# Mutating a helical minibinder against an Imm51 family immunity protein

The surface that the binder covers on this target, an Imm51 family immunity protein from Corynebacterium, is a stretch of β-strands and their neighboring loops. Methionine, phenylalanine, valine and isoleucine side chains lie there among polar and charged ones. The binder, a 75-residue helical miniprotein, rests its first and third helices on this surface.

Target sequence: MATDTPELFRLMDREGVSNLFAATDTGAISEEVEEVVSKAGYEPHGYFIEGLASFLLASNGQAPEELSFDSEAGMFSVIGSKEVLGPLKQQLSELFANPSELKKIIDRAVAAGVELED

Starting binder sequence: NSLSSREKRILIRMVLRQYQGMLVDLVRNAKNMSKEEIETAVDTLREMIEEVEDEDAREMALERFEYYVDIIFAQ

Structure prediction before any mutation:
Amino acid sequence: MATDTPELFRLMDREGVSNLFAATDTGAISEEVEEVVSKAGYEPHGYFIEGLASFLLASNGQAPEELSFDSEAGMFSVIGSKEVLGPLKQQLSELFANPSELKKIIDRAVAAGVELED
Amino acid sequence: NSLSSREKRILIRMVLRQYQGMLVDLVRNAKNMSKEEIETAVDTLREMIEEVEDEDAREMALERFEYYVDIIFAQ
């Protein structure tokens, strides 16, 4: 069995245009994260992650109009600048590696009225 | 002849969307395929993406493609 698994969140950068994305239905999301998200009433698909990303950007004081979200159920995807997406990648990666912290952020987003999909 | 930053972002998004379904399907089907079948499907899809005219869109699509290939071989 191969043990060298790629990162869940990948940031690609090409000539001033960056894409942050994650494949969400390939088994890369841990069972612990899936349980936290499910218990909160959601599924950890691209739209859910897009909602979290929007909440984090707003919390960072960043305007989203310079970004292009292109998510679907099987993939989170956003196109924008490396300056915005680099820190966002780090935040999302840390949350998905730390289920208890992810739960806290979900609770805060819900309390703030953020739409995290269904 | 160069695209504005906004036009480039739109083009890149369109190209990435064009191949996304094929990438997901390949990952889902790979567990039911022989190694030779996987390699053939991977080579075929890579060749299709390499035909994208815009260098930036082509290279970003190839990077996403390689991410999915890494997932296939990590399974």

All structures here are computer models, and effects on binding are predicted by evaluating the modelled interfaces, not measured.

In the starting design, helix 1 runs past the target's Val17, Ile79, Asp70 and Met75, while helix 3 crosses the target's Arg14, Met12 and Phe21. Each variant below carries one binder mutation and is compared with the best design so far, initially the starting sequence.

## 1. Asp56Lys

Asp56Lys, in helix 3, is predicted to weaken binding. The original aspartate lies against the target's Arg14 and Glu15 and forms a salt bridge with the arginine. The variant cannot be placed reliably, but a likely cause is the charge reversal, which turns attraction to Arg14 into repulsion.

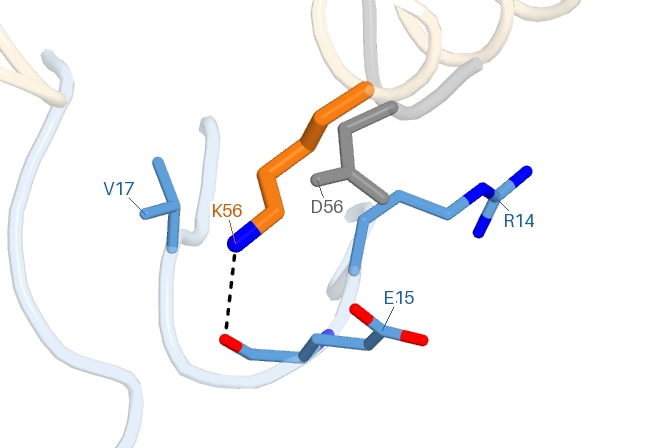
Asp56Lys beside the target's Arg14, Glu15 and Val17, with the old side chain in gray, the new one in orange and target residues in blue. Dashes in these pictures mark polar contacts in a single prediction; the text goes by what most predictions agree on, which may be fewer bonds.

## 2. Leu16Arg

The calculation disfavors Leu16Arg in helix 1. Leucine only grazes the target's Asn19, and the arginine's contacts are uncertain. A long, charged side chain may be hard to accommodate here even though the leucine makes so little direct contact.

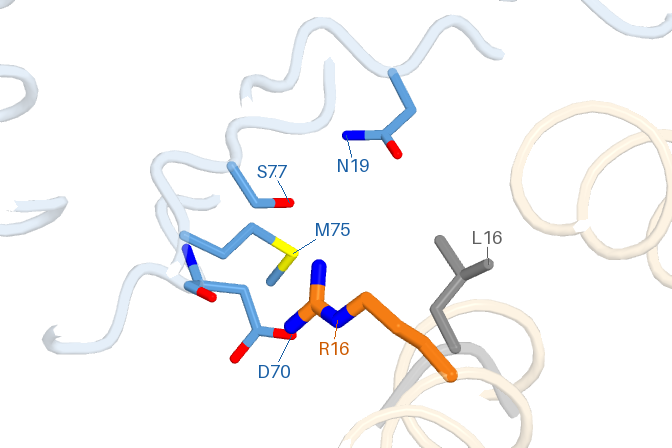
Leu16Arg, laid onto the earlier design's pose, with the target's Asn19, Asp70, Met75 and Ser77.

## 3. Ile12Val

Ile12Val, also in helix 1, is predicted to be tolerated. Valine rests on the target's Val17 just as isoleucine does, so this hydrophobic contact survives the loss of one carbon. Elsewhere, binder Arg13 gains a salt bridge to the target's Asp70, and binder Val27 loses touch with the target's Thr26. With no net gain, isoleucine stays.

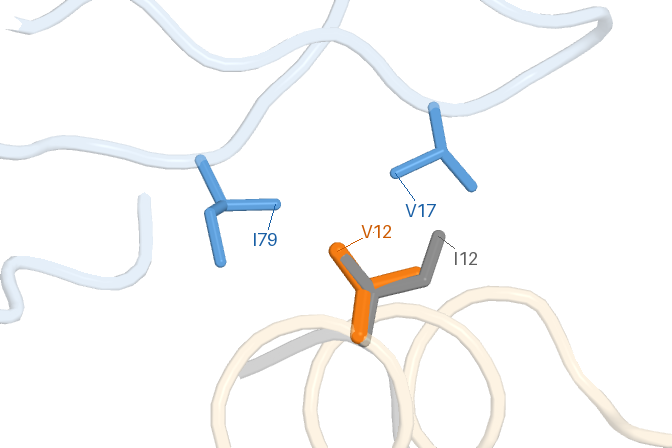
Ile12Val with the target's Val17 and Ile79.

## 4. Glu55Met

With Glu55Met in helix 3, predicted affinity is essentially unchanged. The glutamate forms a salt bridge with the target's Arg14, which neutral methionine cannot do. Although the variant's pose is uncertain, the result suggests that this bridge is dispensable, perhaps because binder Asp56 also pairs with that arginine. The mutation is not kept.

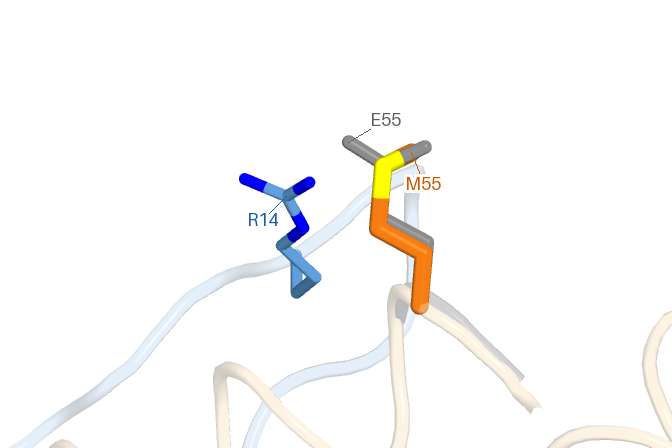
Glu55Met next to the target's Arg14.

## 5. Ile12Trp

Ile12Trp is expected to reduce affinity. It swaps the compact side chain lying on the target's Val17 for a large, rigid indole. No dependable pose shows where the ring goes, but a site that accepts isoleucine or valine may lack room for it.

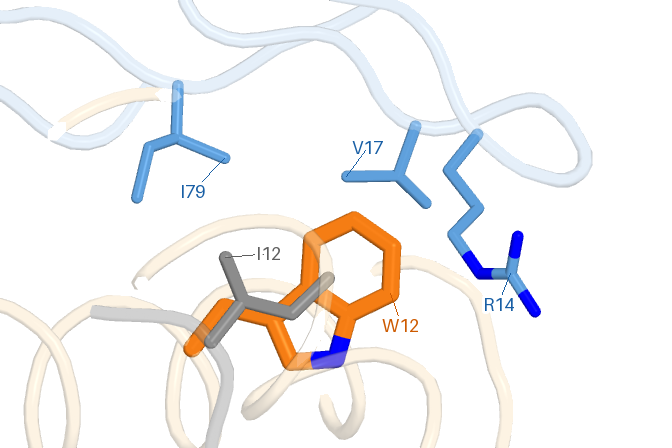
Ile12Trp with the target's Arg14, Val17 and Ile79.

## 6. Glu55Asp

Glu55Asp leaves predicted binding about where it was and is not adopted. The negative charge remains on a shorter side chain, and the model is too uncertain to say whether it still reaches the target's Arg14. Together with the methionine result, this suggests that position 55 is fairly indifferent to charge and length.

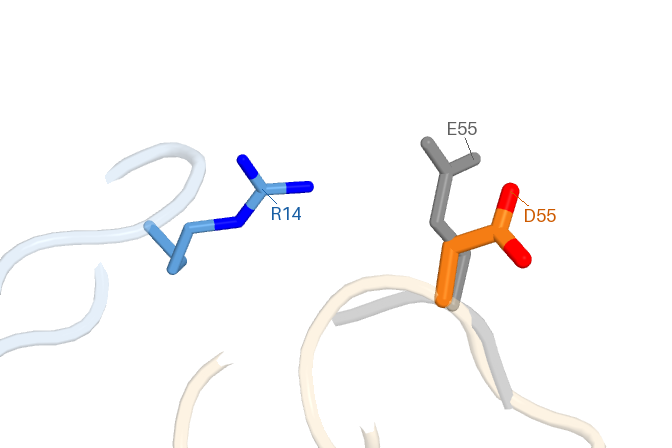
Glu55Asp next to the target's Arg14.

## 7. Ile12Gly

Predicted affinity decreases with Ile12Gly. The variant's placement is unreliable, but glycine has no side chain with which to cover the target's Val17. Losing that hydrophobic contact is a plausible cause, and glycine's flexibility could also loosen helix 1.

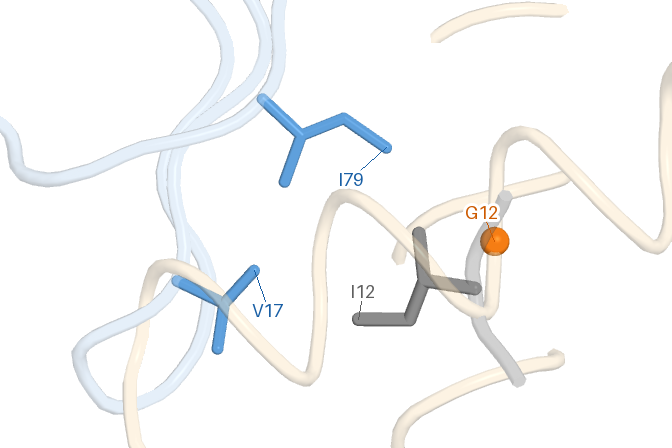
Ile12Gly, laid onto the earlier design's pose, with the target's Val17 and Ile79.

## 8. Ala74Ile

Ala74Ile, at the end of helix 3, is neutral in the calculation. Alanine merely brushes the target's Asp4, Thr5 and Pro6, whereas isoleucine settles against Pro6. Binder Arg17 also picks up a salt bridge to the target's Glu72. Extra contact at this edge of the interface seems to be worth little, and the starting sequence remains the best design so far.

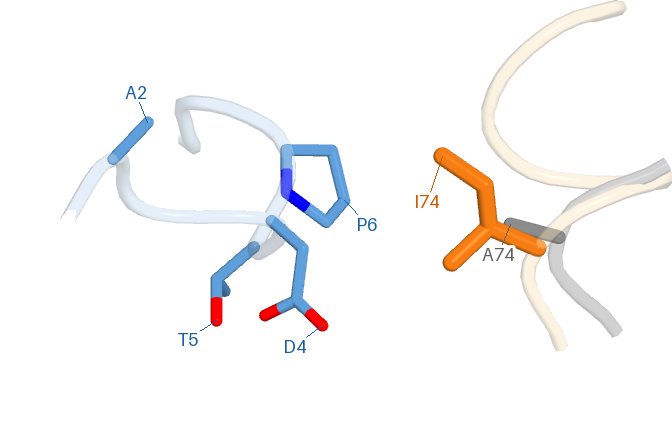
Ala74Ile with the target's Ala2, Asp4, Thr5 and Pro6.

## 9. Met60Tyr

Met60Tyr is predicted to make little difference to binding. This helix 3 methionine spreads across the target's Met12, Arg14, Ser18 and Asn19. Tyrosine may be long enough to cover similar ground, though its contacts cannot be assigned with confidence. Methionine is retained.

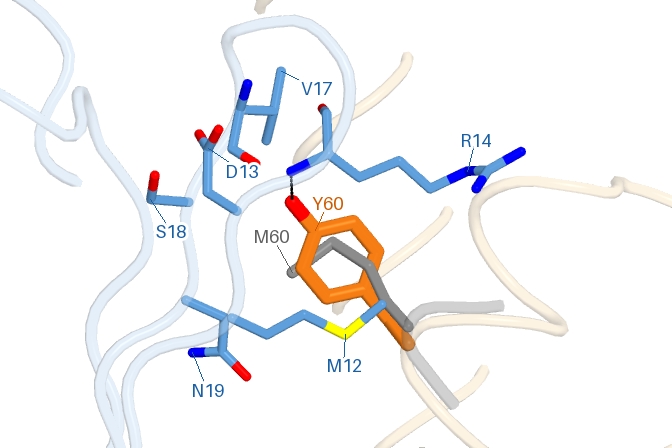
Met60Tyr with the target's Met12, Asp13, Arg14, Val17, Ser18 and Asn19.

## 10. Lys8Arg

Lys8Arg, near the start of helix 1, is expected to enhance affinity. Lysine only skims the target's Val17, while arginine lies against it and hydrogen-bonds to the backbone of the target's Glu15. Since the charge is unchanged, the benefit probably comes from the reach and hydrogen-bonding geometry of the guanidinium group. Salt bridges also appear from binder Arg13 to target Asp70 and from binder Arg17 to target Glu72, although each has also appeared in a neutral variant. This becomes the best design so far, and Arg8 is carried forward.

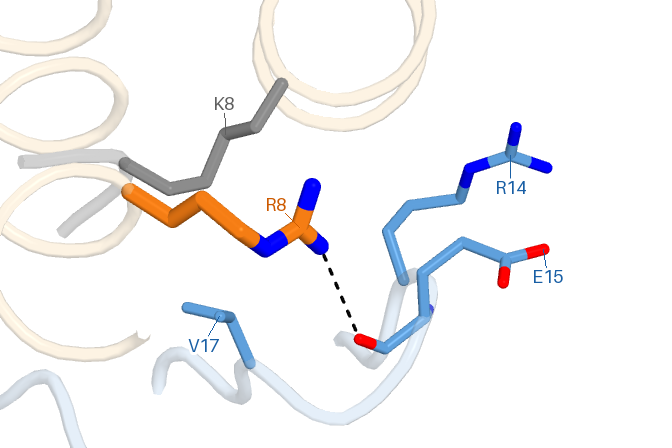
Lys8Arg with the target's Arg14, Glu15 and Val17.

## 11. Glu59Asp

Glu59Asp in helix 3 is predicted to be damaging. Glutamate lies against the target's Arg14, and aspartate keeps that contact and even adds a salt bridge, so the local picture does not explain the result. The losses are elsewhere: binder Arg8 gives up its hydrogen bond to the target's Glu15 backbone, binder Arg13 its salt bridge to target Asp70, and binder Arg64 its contact with target Met12. The shorter acid may shift the binder at the expense of these interactions. Glu59 stays.

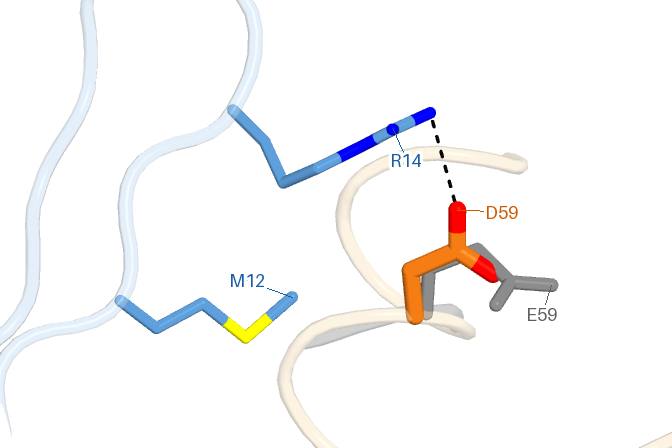
Glu59Asp with the target's Met12 and Arg14.

## 12. Arg9Lys

Predicted affinity holds steady with Arg9Lys in helix 1. Both residues lie across the target's Val17 and Ile79. Their shared features, a long aliphatic stem and a positive tip, appear to be enough in this design, and arginine is left in place.

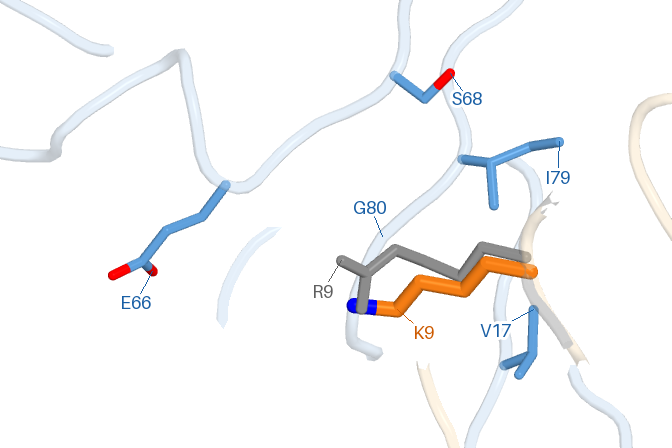
Arg9Lys with the target's Val17, Glu66, Ser68, Ile79 and Gly80.

## 13. Met60Val

Met60Val is predicted to weaken binding sharply. In the best design so far, the methionine touches the target's Met12, Asp13 and Arg14. No trustworthy pose emerges for valine, which is short, β-branched and less comfortable in a helix. Given that tyrosine is tolerated in the starting design, the position seems to need reach more than methionine in particular.

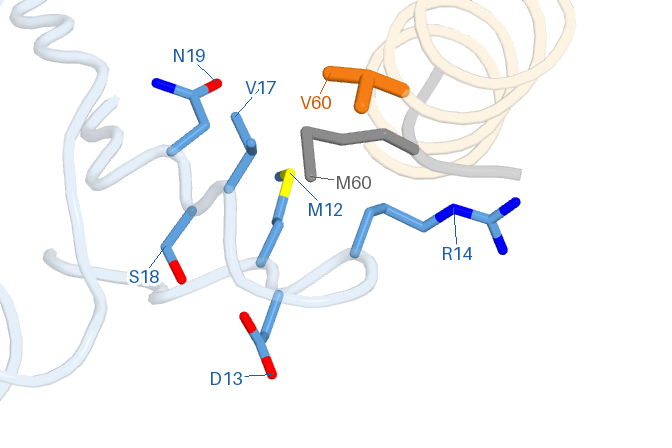
Met60Val with the target's Met12, Asp13, Arg14, Val17, Ser18 and Asn19.

## 14. Ile12Ala

The calculation strongly disfavors Ile12Ala. The pose is uncertain, but a methyl group probably covers too little of the target's Val17. Alanine suits helices well, so lost packing is a likelier cause than a loosened helix. The contacts do not explain why the penalty exceeds that of glycine, which was tested before Arg8 was introduced. Across these substitutions, a medium-sized, branched hydrophobic residue appears to fit best.

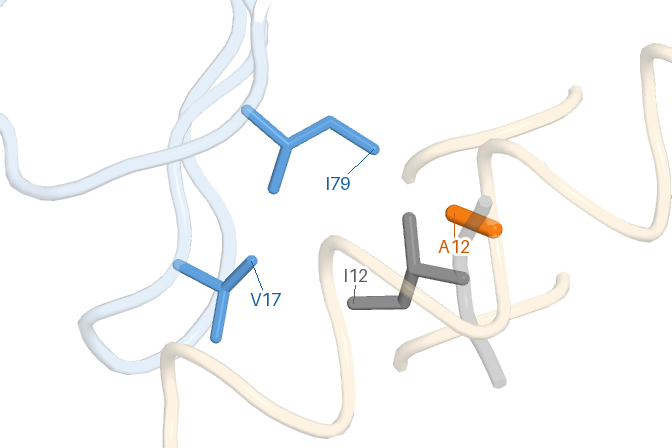
Ile12Ala, laid onto the earlier design's pose, with the target's Val17 and Ile79.

## 15. Arg64Met

With Arg64Met in helix 3, predicted affinity increases greatly. Arginine lies on the target's Met12 and Phe21 and hydrogen-bonds to its Asn19 and Ser77. Methionine gives up those bonds but nestles among the target's Met12, Phe21 and Met75. This largely hydrophobic patch probably suits a flexible nonpolar side chain better than a charge that must shed water to enter it.

Helix 1 contacts change too. Binder Arg9 gains hydrogen bonds to the backbone of the target's Glu66 and Ile79, and binder Arg13 meets target Ser68, while binder Arg17 loses its salt bridge to target Glu72. On helix 3, Asp56 moves clear of the target's like-charged Glu15. Met64 joins Arg8 in the best design so far.

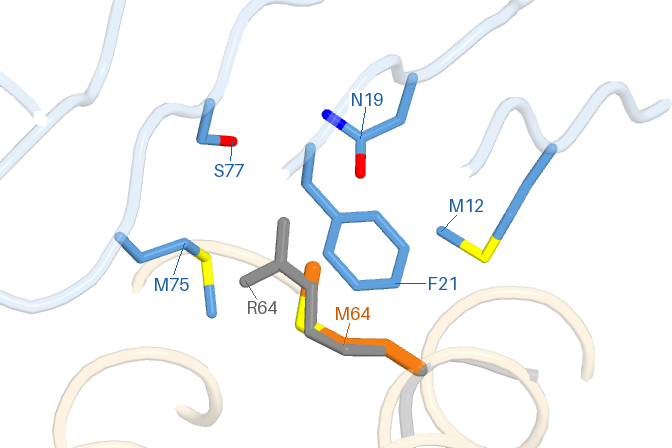
Arg64Met with the target's Met12, Asn19, Phe21, Met75 and Ser77.

## 16. Met48Gln

Met48Gln in helix 2 is expected to have no appreciable effect on affinity. Neither side chain makes lasting contact with the target, which probably explains the indifference. The hydrogen bond from binder Arg8 to the target's Glu15 backbone disappears without an evident penalty, so that bond alone may not account for the value of Arg8. The mutation is not kept.

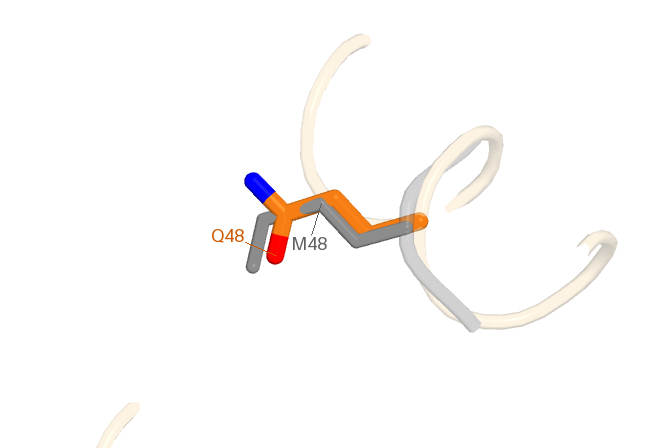
Met48Gln, with no target residue close enough to be drawn.

## The resulting design

The best design overall is Lys8Arg/Arg64Met. It is predicted to bind far more strongly than the starting design, and its interface is modelled with confidence.

Final binder sequence: NSLSSRERRILIRMVLRQYQGMLVDLVRNAKNMSKEEIETAVDTLREMIEEVEDEDAREMALEMFEYYVDIIFAQ

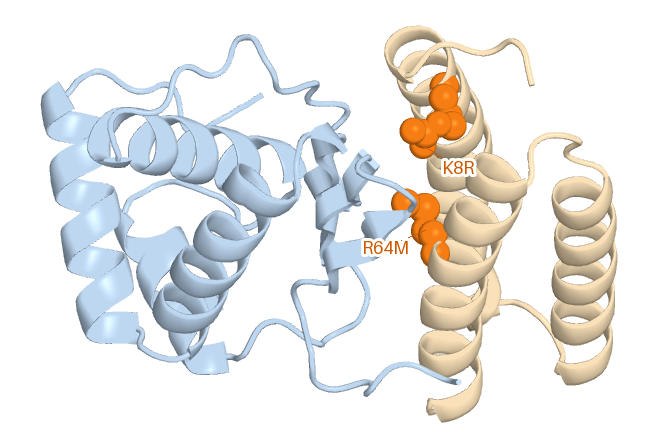
The whole final complex, with the target in pale blue, the binder in pale orange and the side chains that differ from the start as orange spheres.

## What this target wants from a binder

Above all, the predictions favor nonpolar packing on the target's Met12, Phe21 and Met75, supplied by methionine at binder position 64. Position 60 beside it does best with a long side chain, methionine or tyrosine. Binder Gln20, Val24, Tyr67 and Tyr68 also contact this patch in the final model, but are untested.

Around the target's Val17, the calculation favors isoleucine or valine at binder position 12 and arginine over lysine at position 8. Position 9 accepts either basic residue, though that comparison predates the backbone hydrogen bonds Arg9 makes in the final design. Near the target's Arg14, the predictions support keeping binder Asp56 and Glu59, while positions 55, 48 and 74 tolerate the substitutions tried.

The choices predicted to cost affinity are a very small or very bulky residue at 12, valine at 60, a shorter acid at 59, and a positive charge at 16, 56 or 64. On this surface, the models reward a side chain whose size and polarity match its surroundings more consistently than they reward an added salt bridge.